# Nanobody design against deoxyuridine 5'-triphosphate nucleotidohydrolase

Target, deoxyuridine 5'-triphosphate nucleotidohydrolase from Mesangiospermae: MAANGATENGSPGIQEPSLKVPKLSENGAAVDHHHLPLLKVKKLSQNAVLPSRASHLSAGYDLSSAAEGNVPARGKALIPTDLSIAIPEGTYARIAPRSGLAWKHSIDVGAGVIDADYRGPVGVILFNHSDVDFEVKPGDRIAQMIIERIMTPYVVEVGDLDSTVRGAGGFGSTGV

Starting nanobody binder, numbered sequentially along the chain: EVQLVESGGGLVQAGGSLRLSCVASGITVEDSWLAWYRQPPGNERDWVATIWKERLYYADSVKGRFTVSRDNAKNTLYLQMNSLEPEDTATYYCWDFINAIWGQGTLVTVSS

This is the structural model for those sequences.
């Protein structure tokens, strides 16, 4: 959710998407004049700032605070963006820290999984790992949002797993 | 332990009104990020409204008809539903974003 609420319990919803449309979010692979998938954004207040990327190759879209706030020293705060978004099917949005805030002010991001069907307001959970309060003003860029393609395979319980070269080696065992 | 208990559901004719309550324990409603969701029969759970401090957010389908509010003394979140339509028939749930906790739900049936 918004930094914290995107992880609704998958209540047992039905999934019968209407197949009426859209090639927009479908596979734009062979696009001659079809445009790439869209990040659709609705501003929920006048203080909302549209997400933007710093350059055309940036992975993240800056998210800005819609409100004045304070992240207490050694504490946390939930910062509103006053945005609602619609992202392409087959993706999710991840809220990530901005490197400058993380390095200079010890600001971290909690939670941050936004499901493709979430239409509520996007908020950002900030943790402050320093001993100094961190002030937030409207318009401040407080996080970034990355749209990531994902797979959501059907879950199947098995009694055993296939062997691999890595086996149970875990982190670092692949020798890179 | 955080708990949310919804009440106030029932049968109402189209055009009518109901007020749902969500009584919280283990959290303070005033300081919380809370929402109402609803699950129509046979369908997935849909977002309805969110309250965060003085900020109120509504799904387009209910804007102007539904109002979320709270009573801090009773530690209770409310959903006032006016001009109800048959499409508002659903089980309504209270949700706490911080603790990721649902209430048990209260059924609203709107007959035509």
């Amino acid at each position: 959710m918004a930094a914290n609420g995107a992880t609704e319990n998958g209540s047992p919803g039905i999934q019968e998407p209407s197949l009426k449309v859209p090639k927009l979010s479908e596979n734009g692979a062979a696009v001659d004049h079809h445009h790439l998938p869209l990040l659709k954004v609705k501003k929920l207040s006048q203080n909302a700032v549209l997400p933007s990327r710093a350059s055309h190759l940036s992975a993240g879209y800056d998210l800005s605070s819609a409100a004045e706030g304070n992240v207490p020293a050694r504490g946390k705060a939930l910062i509103p963006t006053d945005l609602s978004i619609a992202i392409p099917e087959g993706t999710y949005a991840r809220i990530a820290p901005r490197s400058g805030l993380a390095w200079k002010h010890s600001i971290d991001v909690g939670a941050g999984v936004i499901d493709a069907d979430y239409r509520g307001p996007v908020g950002v959970i900030l943790f402050n790992h320093s001993d100094v309060d961190f002030e937030v003003k409207p318009g401040d860029r407080i996080a970034q949002m990355i749209i990531e393609r994902i797979m959501t395979p059907y879950v199947v319980e098995v009694g055993d797993l296939d062997s691999t070269v890595r086996g149970a080696g875990g982190f670092g065992s692949t020798g890179v | 332990e955080v708990q949310l208990v919804e009440s106030g559901g029932g049968l109402v004719q189209a055009g009518g009104s109901l007020r749902l309550s969500c009584v919280a324990s283990g959290i303070t409603v005033e300081d919380s990020w809370l929402a109402w969701y609803r699950q129509p029969p046979g369908n997935e759970r849909d977002w309805v409204a969110t309250i965060w401090k003085e900020r109120l957010y509504y799904a387009d389908s209910v804007k102007g008809r539904f109002t979320v509010s709270r009573d801090n003394a009773k530690n209770t979140l409310y959903l006032q539903m006016n001009s109800l339509e048959p499409e508002d028939t659903a089980t309504y749930y209270c949700w706490d974003f911080i603790n990721a906790i649902w209430g048990q739900g209260t059924l609203v049936t709107v007959s035509s």

All structures and effects on binding described here were computed, not measured.

## 1. F97→Q/I98→L

With F97→Q/I98→L in the binder's CDR3, predicted affinity rose. The pose shifted, and L98 packed against target L78, which I98 had only grazed. Q97, like the phenylalanine before it, made marginal contact with target Y118. Leucine's different branching may have suited the hydrophobic L78 side chain, but the two changes were not tested separately. This mutant became the baseline.

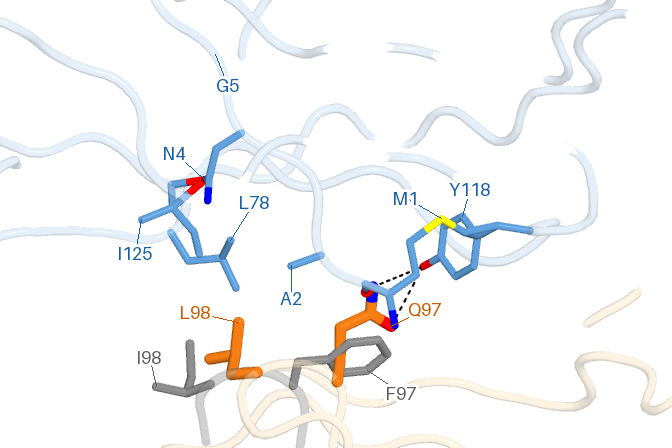
F97→Q/I98→L near target L78, Y118 and I125, with old side chains in gray, new ones in orange and target residues in blue. The close-ups each come from a single predicted structure, whose polar contacts are dashed; the text follows the consensus of the predictions, so the two can differ.

## 2. W33→F

W33→F in CDR1 left predicted affinity about level. The tryptophan had lain against target L78, P121 and G123. In a shifted pose, phenylalanine still covered L78 and P121 but no longer reached G123, suggesting that a smaller aromatic ring could supply the packing that mattered. The baseline kept W33.

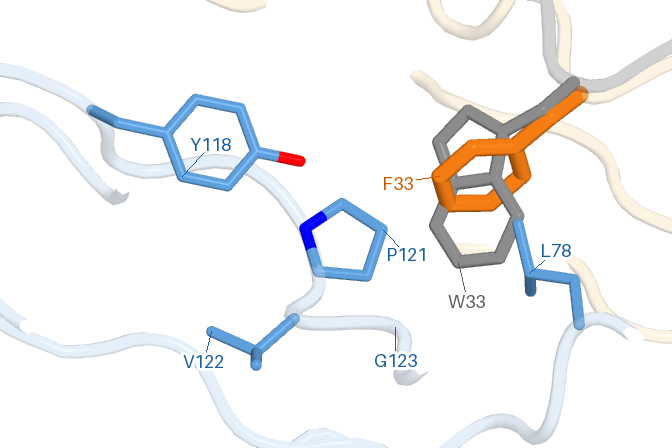
W33→F with target L78, P121 and G123.

## 3. W52→Y/Y57→R/L98→I

The mutant W52→Y/Y57→R/L98→I scored far below the baseline and was dropped. It had no reliable pose, so its new contacts were unknown. In the baseline, binder W52 (CDR2) and L98 both rested on target L78, while Y57 (CDR2) packed against target L44, D82 and P121 and hydrogen-bonded to D82. Losing that well-connected ring was a plausible cause, though any of the changes could have contributed.

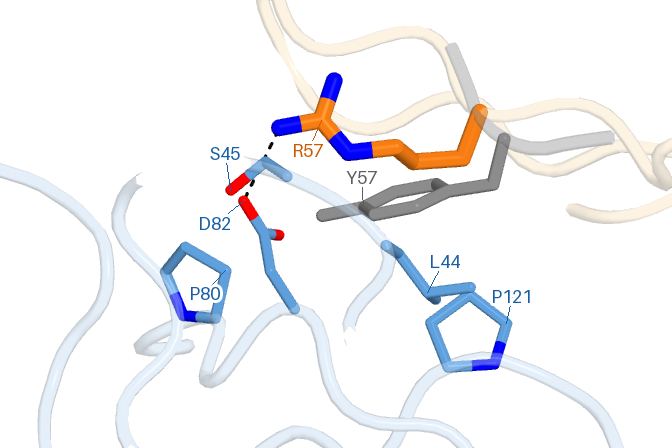
Y57→R with target L44, D82 and P121.

## 4. W33→N/Y57→W/L98→P

Predicted affinity fell sharply with W33→N/Y57→W/L98→P, and the baseline stayed. The mutant could not be placed on the target with confidence. Asparagine offered little to replace W33's broad contact with target L78 and P121, tryptophan lacked Y57's hydroxyl for target D82, and proline may have distorted CDR3. Their individual effects could not be separated.

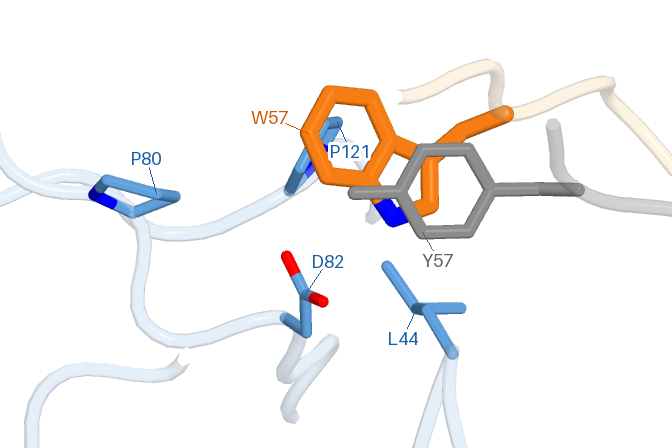
Y57→W with target L44, P80, D82 and P121.

## 5. E54→D/Q97→E

E54→D/Q97→E made essentially no difference to predicted affinity. Neither glutamate nor aspartate at CDR2 position 54 held a steady contact with the target. The pose moved, and E97 lost the faint contact that Q97 had with target Y118. Both positions appeared to contribute little in this baseline, and neither change was kept.

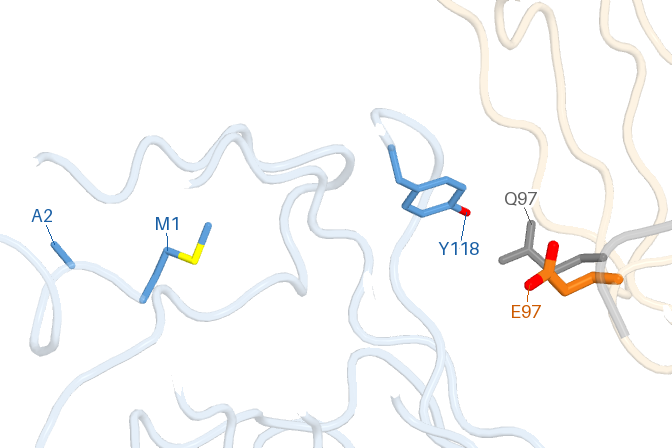
Q97→E with target M1, A2 and Y118.

## 6. T50→V/Y57→L

T50→V/Y57→L, both in CDR2, brought a large fall in predicted affinity. Valine sat on target P121 just as threonine had. L57 still touched target D82 and P121, but lost the packing on L44 and, having no hydroxyl, the hydrogen bond to D82. In the shifted pose, binder W47 reached target L44 and binder R55 reached target A67, evidently without compensating. The contacts pointed to position 57 as the likelier cause, and the mutant was set aside.

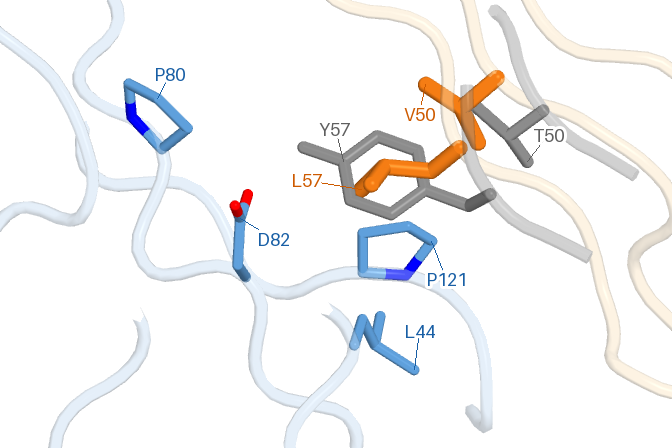
T50→V/Y57→L with target L44, P80, D82 and P121.

## 7. R55→V/Q97→M

With R55→V/Q97→M, the binder scored well below the baseline, which was retained. No dependable pose emerged. R55 in CDR2 had packed on target P80 and formed a salt bridge with target D82, a pairing that short, uncharged valine could not make. Since Q97 had only brushed target Y118, losing the arginine was the more probable explanation.

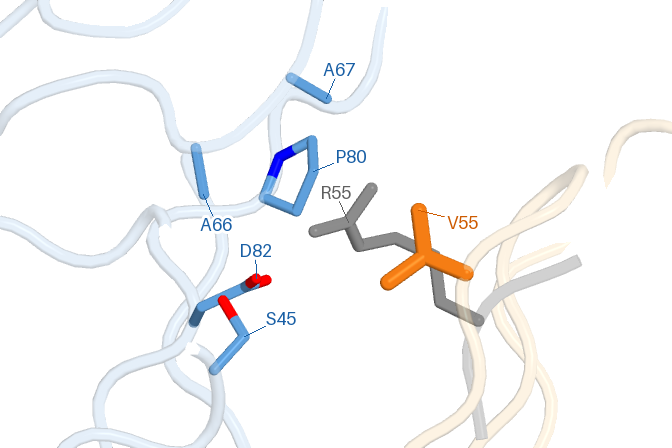
R55→V with target A66, P80 and D82.

## 8. W33→R/Y57→S/L98→F

Predicted affinity dropped steeply for W33→R/Y57→S/L98→F, so none of these changes was carried forward. The binding position was uncertain. Arginine brought a charge to the site that had covered nonpolar target L78 and P121, and phenylalanine added bulk to another L78 contact. Serine kept a hydroxyl at 57 but was probably too short to bridge target L44, D82 and P121. Any of these could have been responsible.

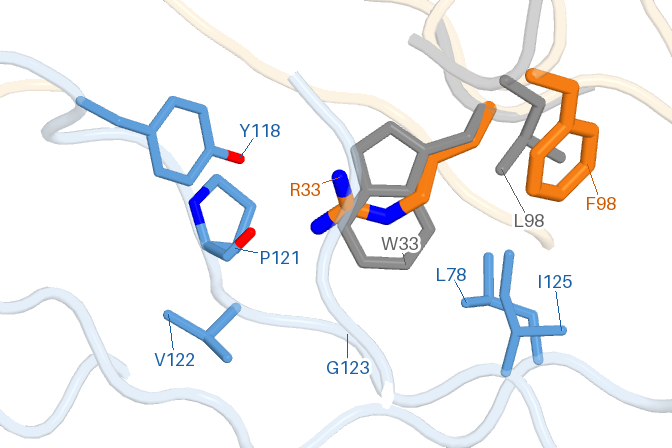
W33→R/L98→F laid onto the baseline's pose, with target L78, P121, G123 and I125.

## 9. T50→H

The single change T50→H raised predicted affinity. Threonine had packed only on target P121, whereas histidine also reached target Y118, so its larger, flat ring may have filled the space against this loop better. The pose shifted too. In this mutant, binder Q97 packed on and hydrogen-bonded to Y118, and binder W33 also touched target V122, so some of the gain may have been indirect. H50 joined the baseline.

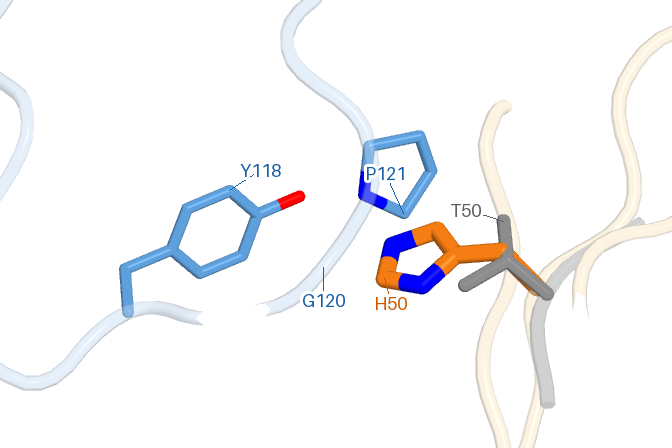
T50→H with target Y118, G120 and P121.

## 10. R55→Q/Q97→H/L98→I

R55→Q/Q97→H/L98→I scored far below the new baseline and was discarded. Without a trustworthy pose, only the old contacts offered clues. Glutamine was polar but lacked the charge for R55's salt bridge to target D82. The other changes replaced Q97, now hydrogen-bonded to target Y118, and L98, which lay against target L78, so the loss could not be assigned to one position.

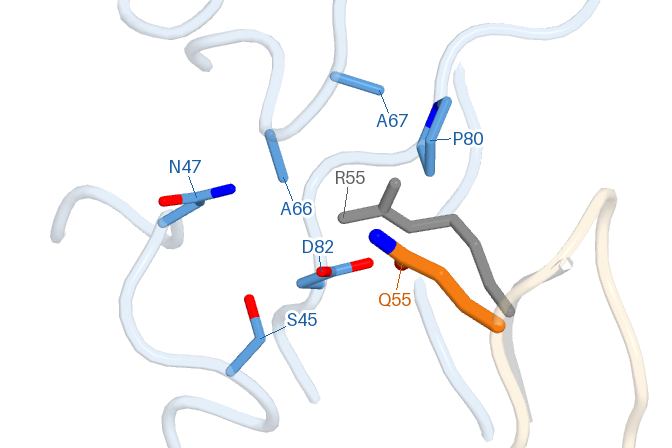
R55→Q laid onto the baseline's pose, with target A66, P80 and D82.

## 11. W33→H/Y57→F/L98→Y

A large drop in predicted affinity followed W33→H/Y57→F/L98→Y, leaving the baseline as it was. This mutant also lacked a convincing pose. Phenylalanine preserved Y57's ring but removed the hydroxyl suited to target D82. Histidine offered less nonpolar surface than W33 for target L78 and P121–G123, and tyrosine was bulkier than L98. The result was consistent with a need for the hydroxyl at 57 but did not isolate it.

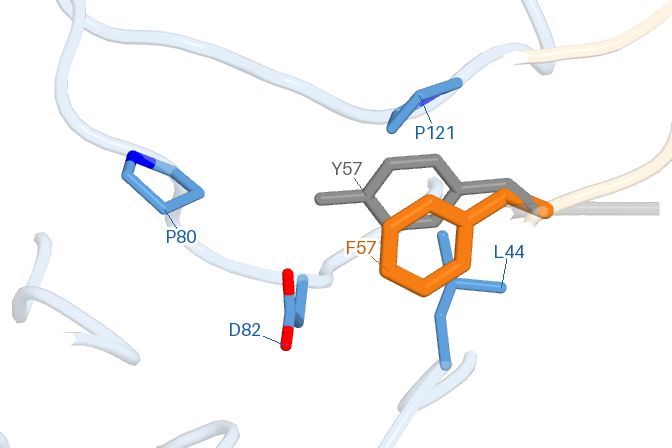
Y57→F with target L44, P80, D82 and P121.

## 12. S32→A/W52→Y/A100→G

Predicted affinity rose with S32→A/W52→Y/A100→G. Y52 kept the tryptophan's packing on target L78 and added a hydrogen bond to that residue's backbone. Positions 32 (CDR1) and 100 (CDR3) had no steady target contact before or after. The new bond was the most visible explanation, although the other changes might have acted through loop shape. All three entered the baseline. W52→Y had also been in mutant 3, whose fall now looked more likely to involve its other changes.

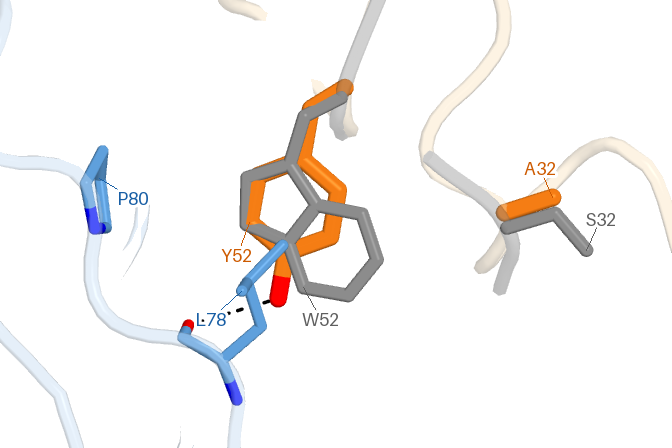
S32→A/W52→Y with target L78 and P80.

## 13. Y52→F/R55→M

The mutant Y52→F/R55→M scored far below the baseline and was not kept. F52 still packed on target L78 and M55 on target P80, but the hydrogen bond to the L78 backbone and the salt bridge to target D82 were both gone. As the pose moved, binder W47 also lost contact with target R119. Nonpolar side chains of similar size apparently could not replace these polar interactions together.

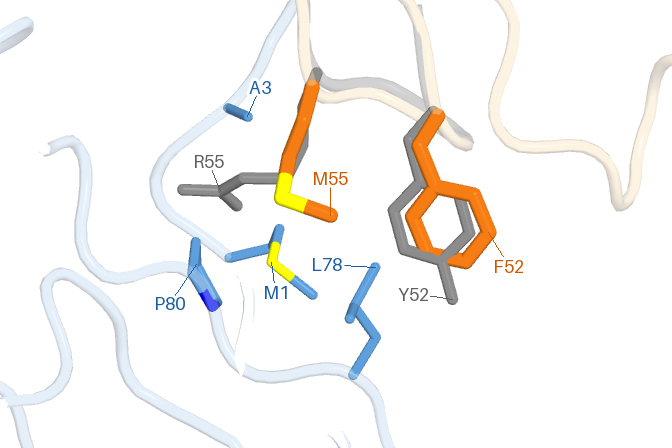
Y52→F/R55→M, with the old binder laid onto the new pose beside target L78 and P80.

## 14. Y57→R

Y57→R alone sent predicted affinity sharply down, and the baseline kept its tyrosine. No pose could be assigned with confidence. Arginine could in principle have paired with target D82, but binder R55 already did so, and a flexible charged chain was probably a poor substitute for a ring against target L44 and P121. This supported the suspicion about position 57 in mutant 3.

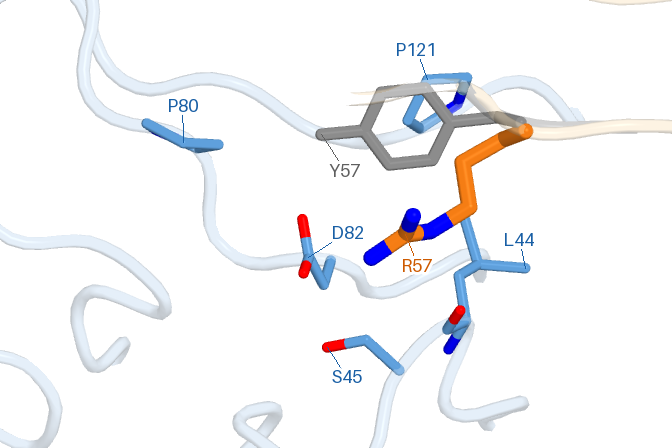
Y57→R laid onto the baseline's pose, with target L44, D82 and P121.

## 15. Y52→R/L98→A

With Y52→R/L98→A, predicted affinity fell a long way, and the baseline stood. R52 packed on target L78 but made no hydrogen bond to its backbone. L98 had only skimmed target L78 and I125 in this baseline, and alanine made no steady contact. The pose shifted, taking binder W47 off target R119 and ending binder Q97's packing on target Y118. The loss may therefore have reflected repositioning as well as the missing bond.

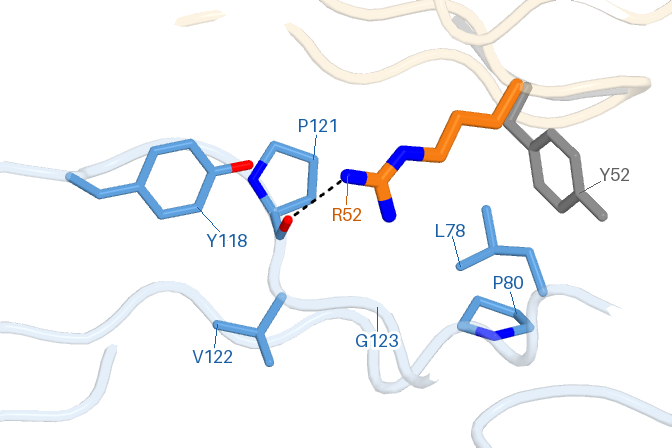
Y52→R with target L78, P80 and P121.

## Final design

The best design was mutant 12, which carried S32→A/T50→H/W52→Y/F97→Q/I98→L/A100→G. Its predicted affinity was far above that of the starting nanobody, and its interface was modelled with confidence.

Final sequence: EVQLVESGGGLVQAGGSLRLSCVASGITVEDAWLAWYRQPPGNERDWVAHIYKERLYYADSVKGRFTVSRDNAKNTLYLQMNSLEPEDTATYYCWDQLNGIWGQGTLVTVSS

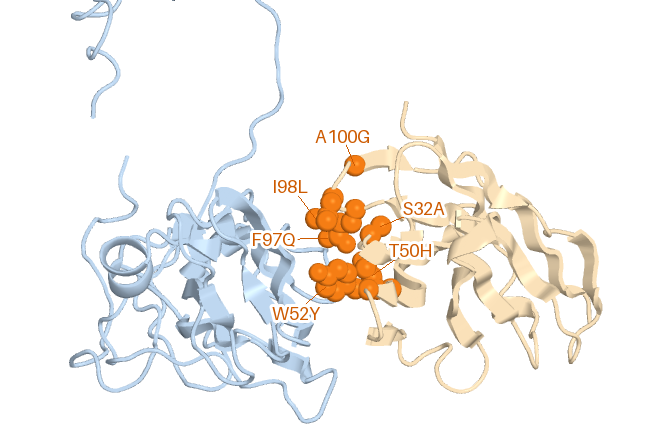
The whole final complex, with the target in pale blue, the binder in pale orange and side chains that differ from the start as orange spheres.

## What the predictions favored

The predictions favored aromatic packing on target L78 and the loop around P121, supported by polar contacts. Binder position 33 suited tryptophan or phenylalanine. Histidine did better than threonine at 50, although only its P121 contact remained in the final model. The best design used Y52 to cover target L78 and bond to its backbone, Q97 to hydrogen-bond to target Y118, and leucine at 98. None of those three was tested alone.

At target D82, the preferred partners were binder R55, for its salt bridge, and Y57, for its hydrogen bond and its packing on target L44 and P121. In the framework, W47 covered target R119–P121 and D60 paired with target K42, while E44 remained near the like-charged target D117. These framework positions were never varied.

The changes to avoid were replacements of binder Y57 or R55, and those removing Y52's hydrogen bond. Every mutant with such a change had far lower predicted affinity, though only Y57→R was tested on its own.